Interviewer: The target is a post-transcriptional regulator from Lysinibacillus, with this sequence: MSVQHQQLFEKIRPAIDSKIAEFKYYQYDAITAEELWRYCVEKKWRKKNVEQLRLHEVIATVFAVSPSDIVSFNQVEFLQGDNWFEEGNTEELKILLGPVKTS

The starting minibinder is: SNEEKLNLDFFADKEIEPASGKPLSEKKVKKAKKASKKIFEAAEKILREDVPDTELLDLIIKVYRKEGKKRIKAYEKKLKKLKKAKN

Predicted complex (target, then binder):
């Protein structure tokens, strides 16, 4: 499937593919190059003009991505999108974590 | 310095945690090291082809090489620990 900013994606694809291989050795076998890229575009660069980013900034962002954050982003996006983290969906988090009774 | 500016949040200091929560095997550490090395080699090639050859490019390459060396050293330390634990 095509991705946003296809030419930039293809330009750095060798670095992306090596990062995906690293993820596999850490047991994140399901993450694809397209999913890593989509995460960068939609989350890391959400309010930025990607075409004006400097190439070393693009590569460094890709290198810094944690695979667990991609998994979490995909789950939240599928359910409610990014609003969960901004609002701090406090009631559901407290239910899952349990109320703090005493410390 | 210019290196500090390029190094801000550039390479987060968080290491990848295995999904299982268990440490990687020696074989997987070796493969992860190789993948990490390929990432930095690919980055340098891309940057040299597409960024003008200026003092800024030299600084960028220096930062990437420093980070790459740091990560390779971390993998080599893990491998030494795994080999010693067998003795």
């Amino acid at each position: 499937m095509s991705v946003q900013h296809q030419q930039l994606f293809e330009k750095i694809r060798p670095a992306i593919d090596s990062k995906i291989a690293e993820f596999k050795y850490y047991q994140y076998d399901a993450i694809t190059a397209e999913e890593l890229w989509r995460y960068c575009v939609e989350k890391k660069w959400r309010k930025k003009n990607v075409e004006q980013l400097r190439l070393h900034e693009v590569i460094a962002t890709v290198f810094a991505v944690s695979p667990s954050d991609i998994v979490s982003f995909n789950q939240v996006e599928f359910l409610q999108g990014d609003n969960w983290f901004e609002e701090g969906n406090t009631e559901e988090l407290k239910i899952l974590l349990g109320p703090v009774k005493t410390s | 310095s210019n290196e500090e500016k390029l190094n801000l949040d550039f390479f987060a200091d968080k290491e990848i945690e295995p999904a299982s929560g268990k440490p990687l095997s020696e074989k997987k550490v070796k493969k992860a090291k190789k993948a990490s090395k390929k990432i930095f080699e690919a980055a340098e090639k891309i940057l040299r082809e597409d960024v003008p050859d200026t003092e800024l490019l030299d600084l960028i390459i220096k930062v990437y090489r420093k980070e790459g060396k740091k990560r390779i050293k971390a993998y080599e330390k893990k491998l030494k620990k795994l080999k010693k634990a067998k003795n």

Every structure and outcome here is predicted, with no binding measurements involved.

What does the binder swap A19G do?

Designer: Loop residue A19 rests against target Q27 and Y28, and its backbone hydrogen-bonds to Y26 and Q27. The mutant ranks far lower than the starting design, which remains our baseline, the best so far. No reliable bound arrangement emerges, perhaps because glycine loosens the loop that presents those bonds.

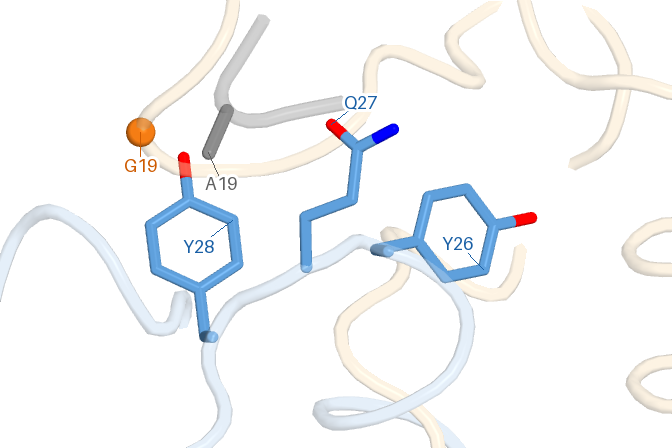
A19G near target Y26, Q27 and Y28, with the old residue gray, the new one orange and the target's residues blue. In every panel, a dashed line is a polar contact in that particular model; some don't hold up in repeat predictions, and the text doesn't count them.

Interviewer: And R71K?

Designer: R71, in helix 3, lies near target K19, another positive charge. Lysine scores far below the baseline, and the binder's placement becomes uncertain. The charge is unchanged, so that contact doesn't explain it.

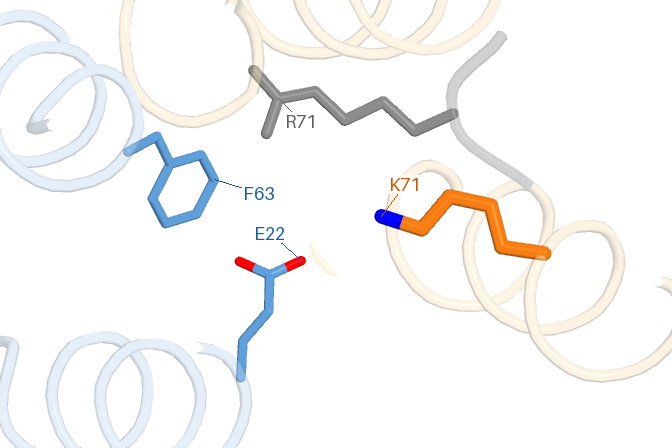
R71K beside target E22 and F63.

Interviewer: How about K31R with I60L?

Designer: K31 in helix 2 touches target Y25, and I60 in helix 3 touches target H56. The pair is expected to reduce affinity sharply. There is no dependable complex, and neither swap can be blamed individually.

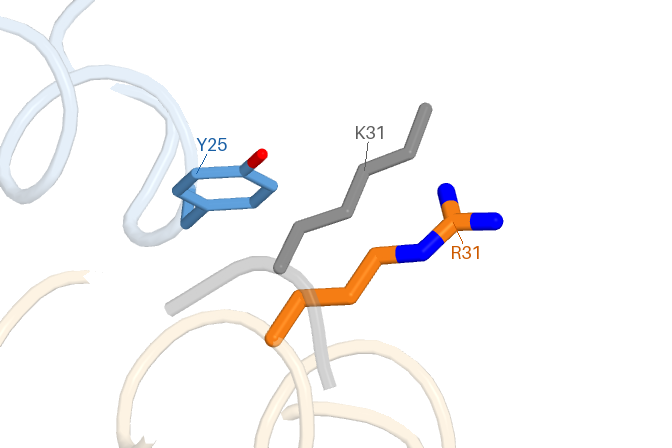
K31R next to target Y25.

Interviewer: What happens with F11K?

Designer: The binder's F11, in a loop, leans on target A60. This mutant ranks far higher and becomes the baseline. The lysine only grazes target A64, but its neighbours engage: binder L6 makes a backbone hydrogen bond to target H56, binder L8 packs against that histidine, and binder N7 hydrogen-bonds to target E57. A side chain comfortable in water may let this stretch settle differently.

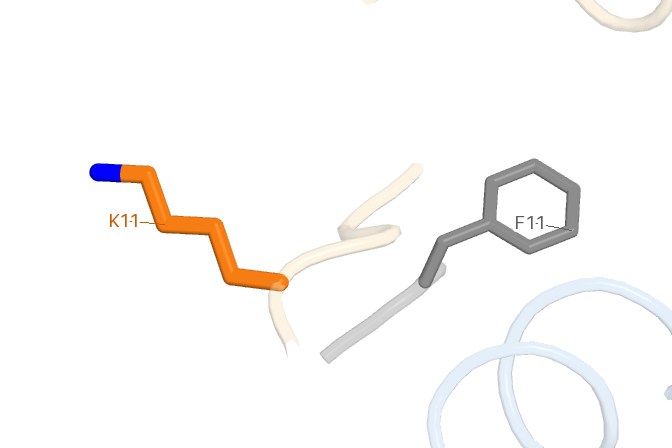
F11K, with no target residue near enough to draw.

Interviewer: With that lysine in place, what about I16P?

Designer: Loop residue I16 contacts target E22, Y26 and P67. Proline scores far below the baseline and leaves no convincing docked structure. Its restricted backbone may suit the loop poorly in this particular sequence.

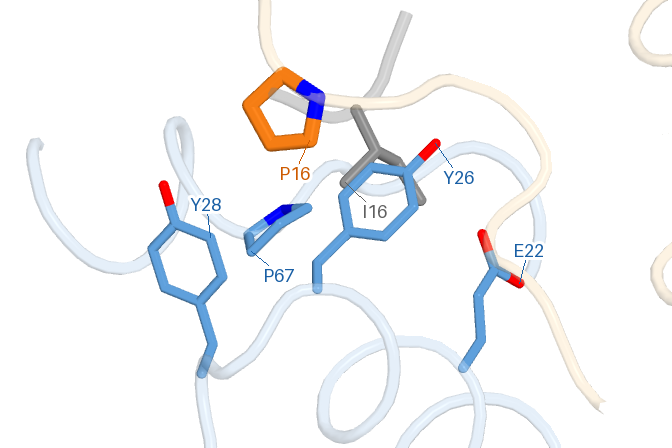
I16P among target E22, Y26, Y28 and P67.

Interviewer: And next door, E15L?

Designer: E15 has no lasting contact with the target. The mutant ranks far lower, with no settled binding position. Contacts offer no explanation, though an exposed loop may prefer a charged residue to a greasy one.

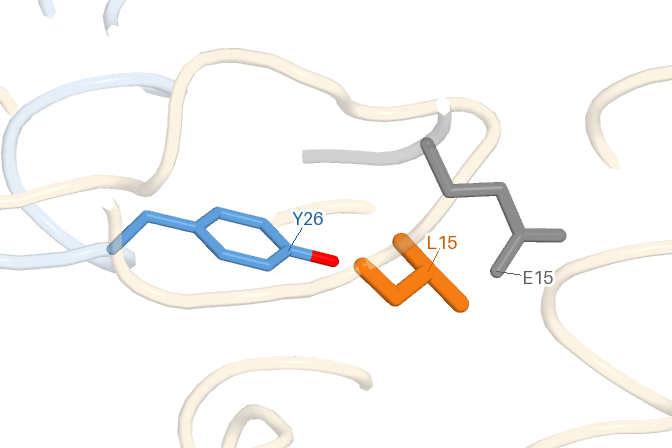
E15L shown with target Y26.

Interviewer: What does I39L do?

Designer: I39, in helix 2, sits against target S18, K19, E22 and F63. Leucine ranks about level, so the baseline stays. It keeps all those partners except E22, suggesting some tolerance for hydrophobic shape.

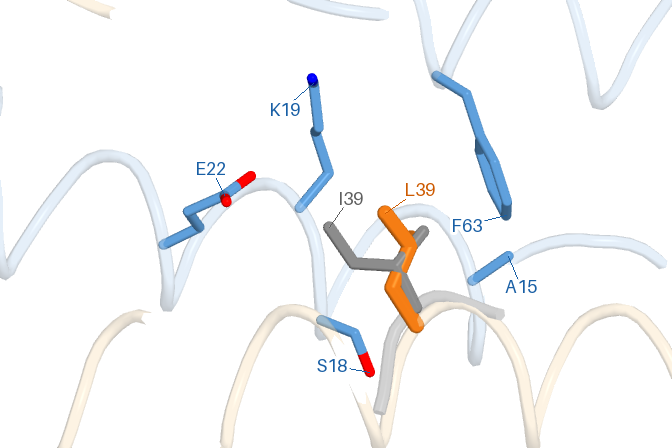
I39L amid target A15, S18, K19, E22 and F63.

Interviewer: A turn further along, A42I?

Designer: A42 meets target P14 and A15. The swap is expected to reduce affinity greatly. Isoleucine retains only P14, binder A35 leaves target A21, and the hydrogen bonds from binder L6 and N7 disappear. The branched side chain probably wedges the helices apart.

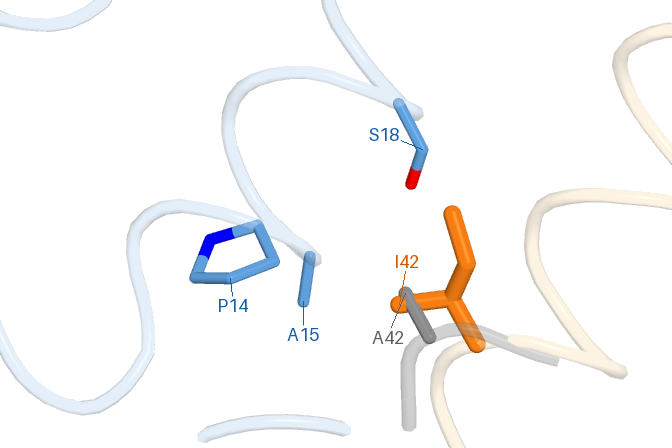
A42I facing target P14, A15 and S18.

Interviewer: How does I60T fare?

Designer: Binder I60 rests on target H56. Threonine ranks lower. It still touches H56, and contacts even appear elsewhere, including binder D13 with target A64, so contacts alone don't account for the drop. A smaller, polar side chain may cover the histidine less well.

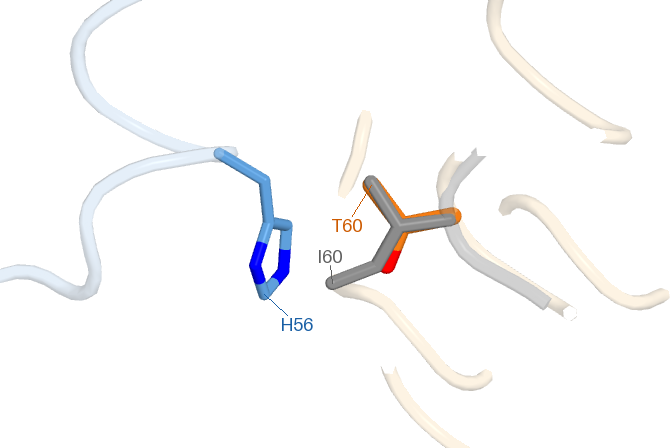
I60T beside target H56.

Interviewer: What about A32L with I46K?

Designer: Both are in helix 2, A32 against target Y26 and I46 against target I12 and I59. The mutant scores below the baseline. The binder docks differently, and neither new residue holds a steady contact. Added bulk or a charge on a hydrophobic patch could be responsible.

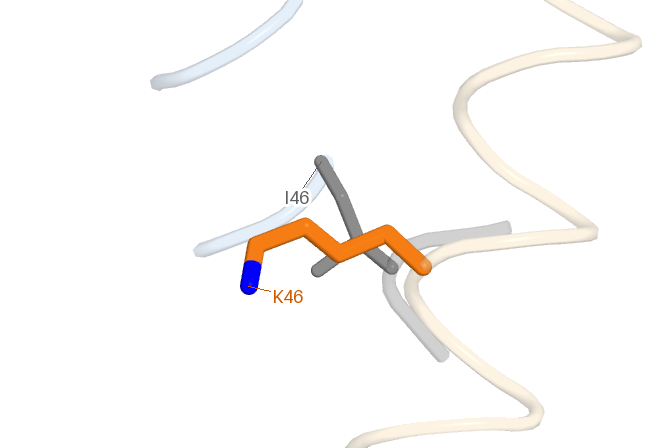
I46K, with no target residue within drawing range.

Interviewer: And P18Y?

Designer: Loop residue P18 lies against target Y26. Tyrosine ranks far lower, and the binder cannot be placed with confidence. Proline's rigidity may shape the loop for the neighbouring backbone hydrogen bonds.

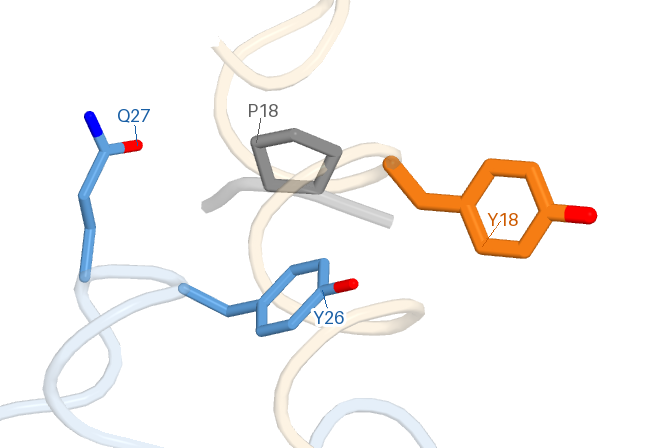
P18Y near target Y26 and Q27.

Interviewer: What comes of D50W?

Designer: D50, in helix 2, touches target L55 and forms a salt bridge with target K11. Tryptophan is expected to reduce affinity substantially. It finds no stable partner and the binder shifts, plausibly because a bulky neutral ring cannot replace the charge pairing.

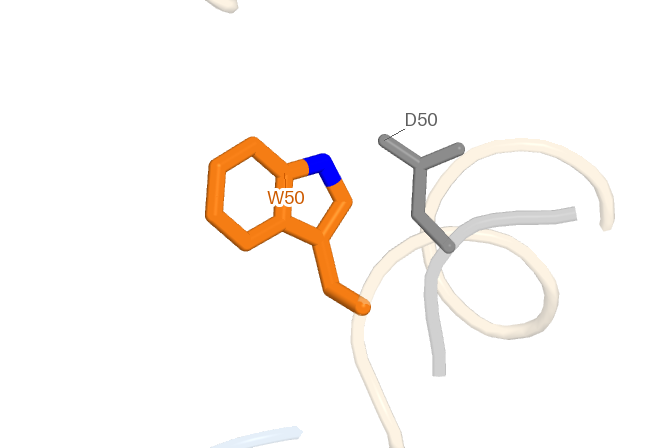
D50W, with no target residue close enough to show.

Interviewer: And R71Y?

Designer: In this baseline, R71 is still near target K19, but also packs against target F63 and hydrogen-bonds to its backbone. The mutant scores far below it. Tyrosine keeps the packing without the bond, binder A43 leaves F63, and binder L6 and N7 lose their hydrogen bonds. Given the lysine result, arginine's reach and bonding geometry may matter more than charge.

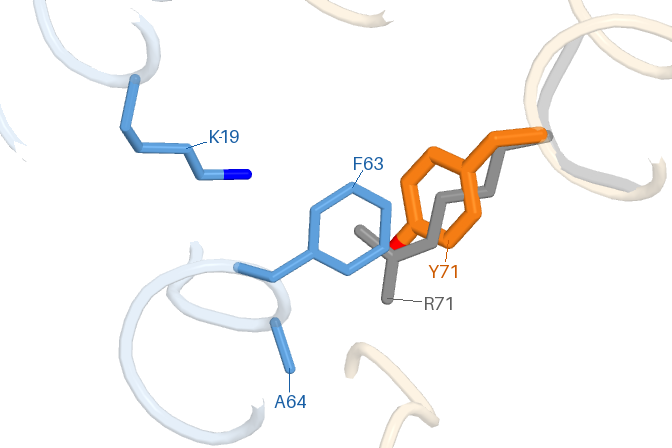
R71Y with target K19, F63 and A64.

Interviewer: What does Y64L do?

Designer: Binder Y64, in helix 3, hydrogen-bonds to the backbone of target H56 and A60 and contacts I59, A60 and F63. Leucine ranks higher and joins the baseline. It touches only F63, while binder F10 moves from target F63 to I59. Binder D13 gains a salt bridge to target K44 and a backbone hydrogen bond with target A64. The smaller residue may give that loop room to settle.

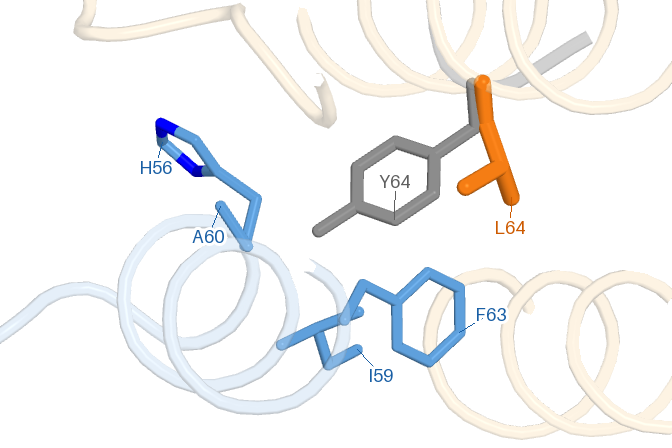
Y64L among target H56, I59, A60 and F63.

Interviewer: How about reversing a charge with K28E?

Designer: K28, in helix 2, just brushes target Y25. Predicted affinity is essentially unchanged, and the swap isn't kept. Glutamate hydrogen-bonds to target Q27, but binder A32 loses target Y26, so gains and losses may cancel.

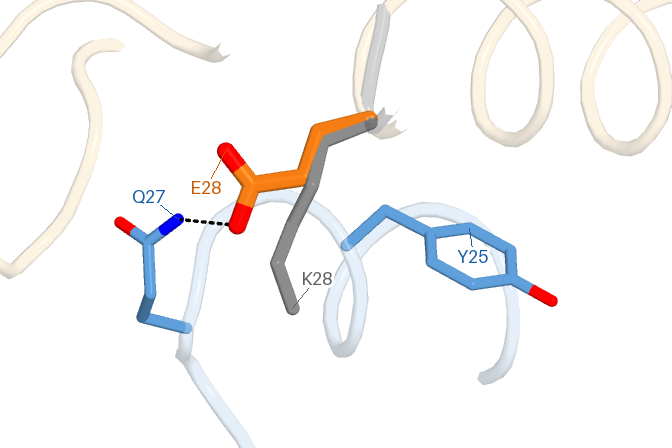
K28E near target Y25 and Q27.

Interviewer: What does I16P do on this baseline?

Designer: Here I16 contacts target E22, F23, Y26 and P67. The mutant ranks lower. Proline keeps just Y26 and P67, while hydrogen bonds from binder A19 to target Q27 and binder K78 to target Y26 vanish. The loop seems less well seated in this setting.

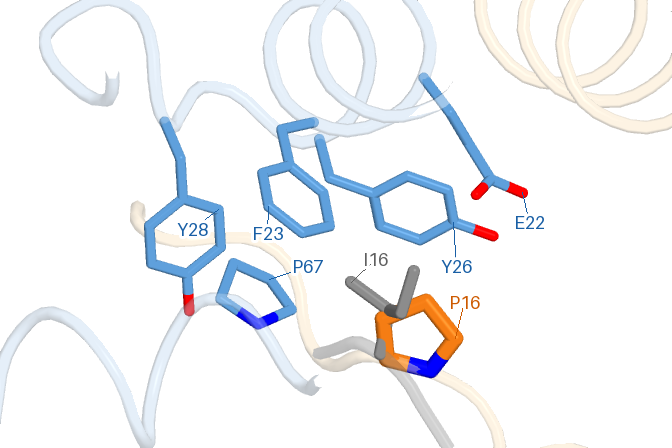
I16P with target E22, F23, Y26, Y28 and P67.

Interviewer: And I39M?

Designer: I39 still meets target S18, K19, E22 and F63. Methionine scores about the same, leaving the baseline in place. It holds K19 and F63. Binder R71 gains a salt bridge to target E22 as binder D13 loses its bridge to target K44, possibly an even trade.

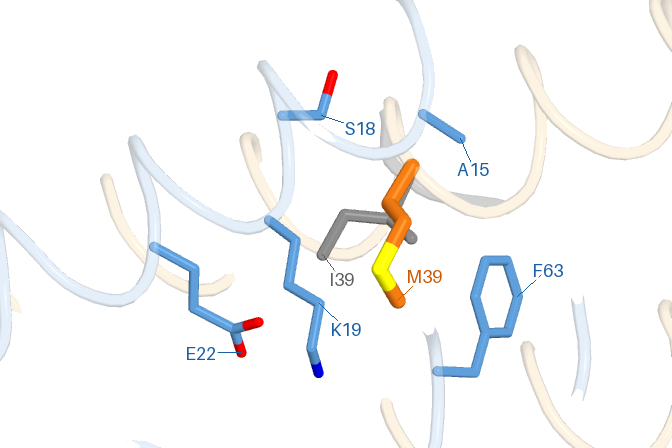
I39M amid target A15, S18, K19, E22 and F63.

Interviewer: What about I16P and I39M together?

Designer: The loop isoleucine touches target E22, F23, Y26 and P67, and the helical one S18, K19, E22 and F63. Replacing both is expected to enhance affinity, and the pair is kept. Binder P16 touches only target Y26, binder M39 spans target A15, S18, K19 and F63, and binder A43 reaches target I59. Neither swap helps alone, so they appear to cooperate, perhaps with flexible methionine accommodating a shift caused by proline.

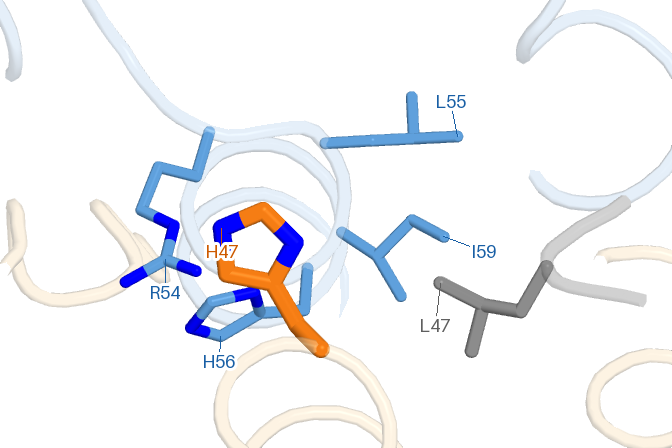
I39M in the double mutant, with target A15, S18, K19, E22 and F63.

Interviewer: Which design ranks highest overall?

Designer: The one carrying F11K, I16P, I39M and Y64L, which scores far above the start and has a confidently predicted interface. Its sequence is: SNEEKLNLDFKADKEPEPASGKPLSEKKVKKAKKASKKMFEAAEKILREDVPDTELLDLIIKVLRKEGKKRIKAYEKKLKKLKKAKN

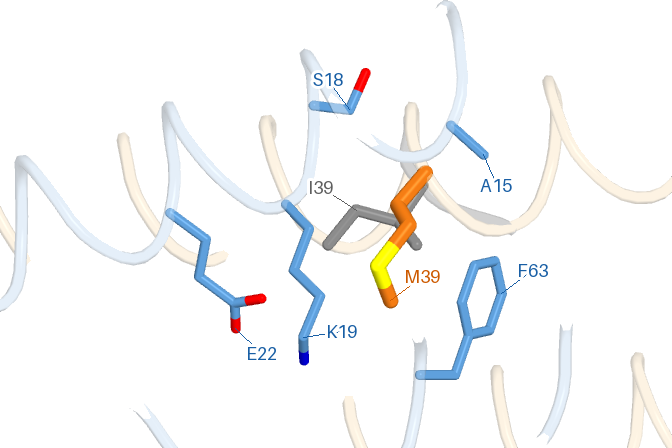
Interviewer: What does this target want from a binder?

Designer: The predictions favor hydrophobic cover over target L55, H56, I59 and F63, supplied by binder F10, M39, F40, L47, I60 and L64, with binder I46 on target I12. Leucine is preferred to tyrosine at binder position 64, and a small alanine at 42, where the helices meet.

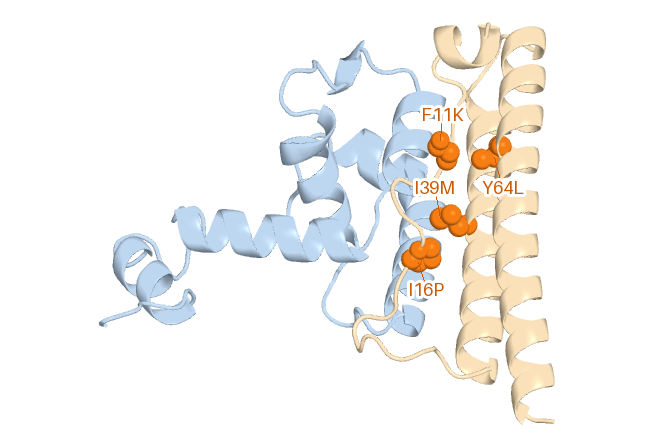
The whole final complex, target pale blue and binder pale orange, with side chains that differ from the start as orange spheres.

Interviewer: And around that patch?

Designer: They favor a loop with binder P18 and A19 holding its backbone along target Y26 to Y28. Polar anchors complete the site: binder D50 with target K11, binder D13 with target K44, and binder R71 with the backbone of target F63. Charged residues suit binder positions 11 and 15, despite little direct contact.

On the binder, the predictions argue against glycine at 19, bulky rings at 18 or 50, isoleucine at 42, threonine at 60, and lysine or tyrosine at 71. Proline at 16 is favored only alongside methionine at 39, so a swap has to be judged in the sequence that carries it.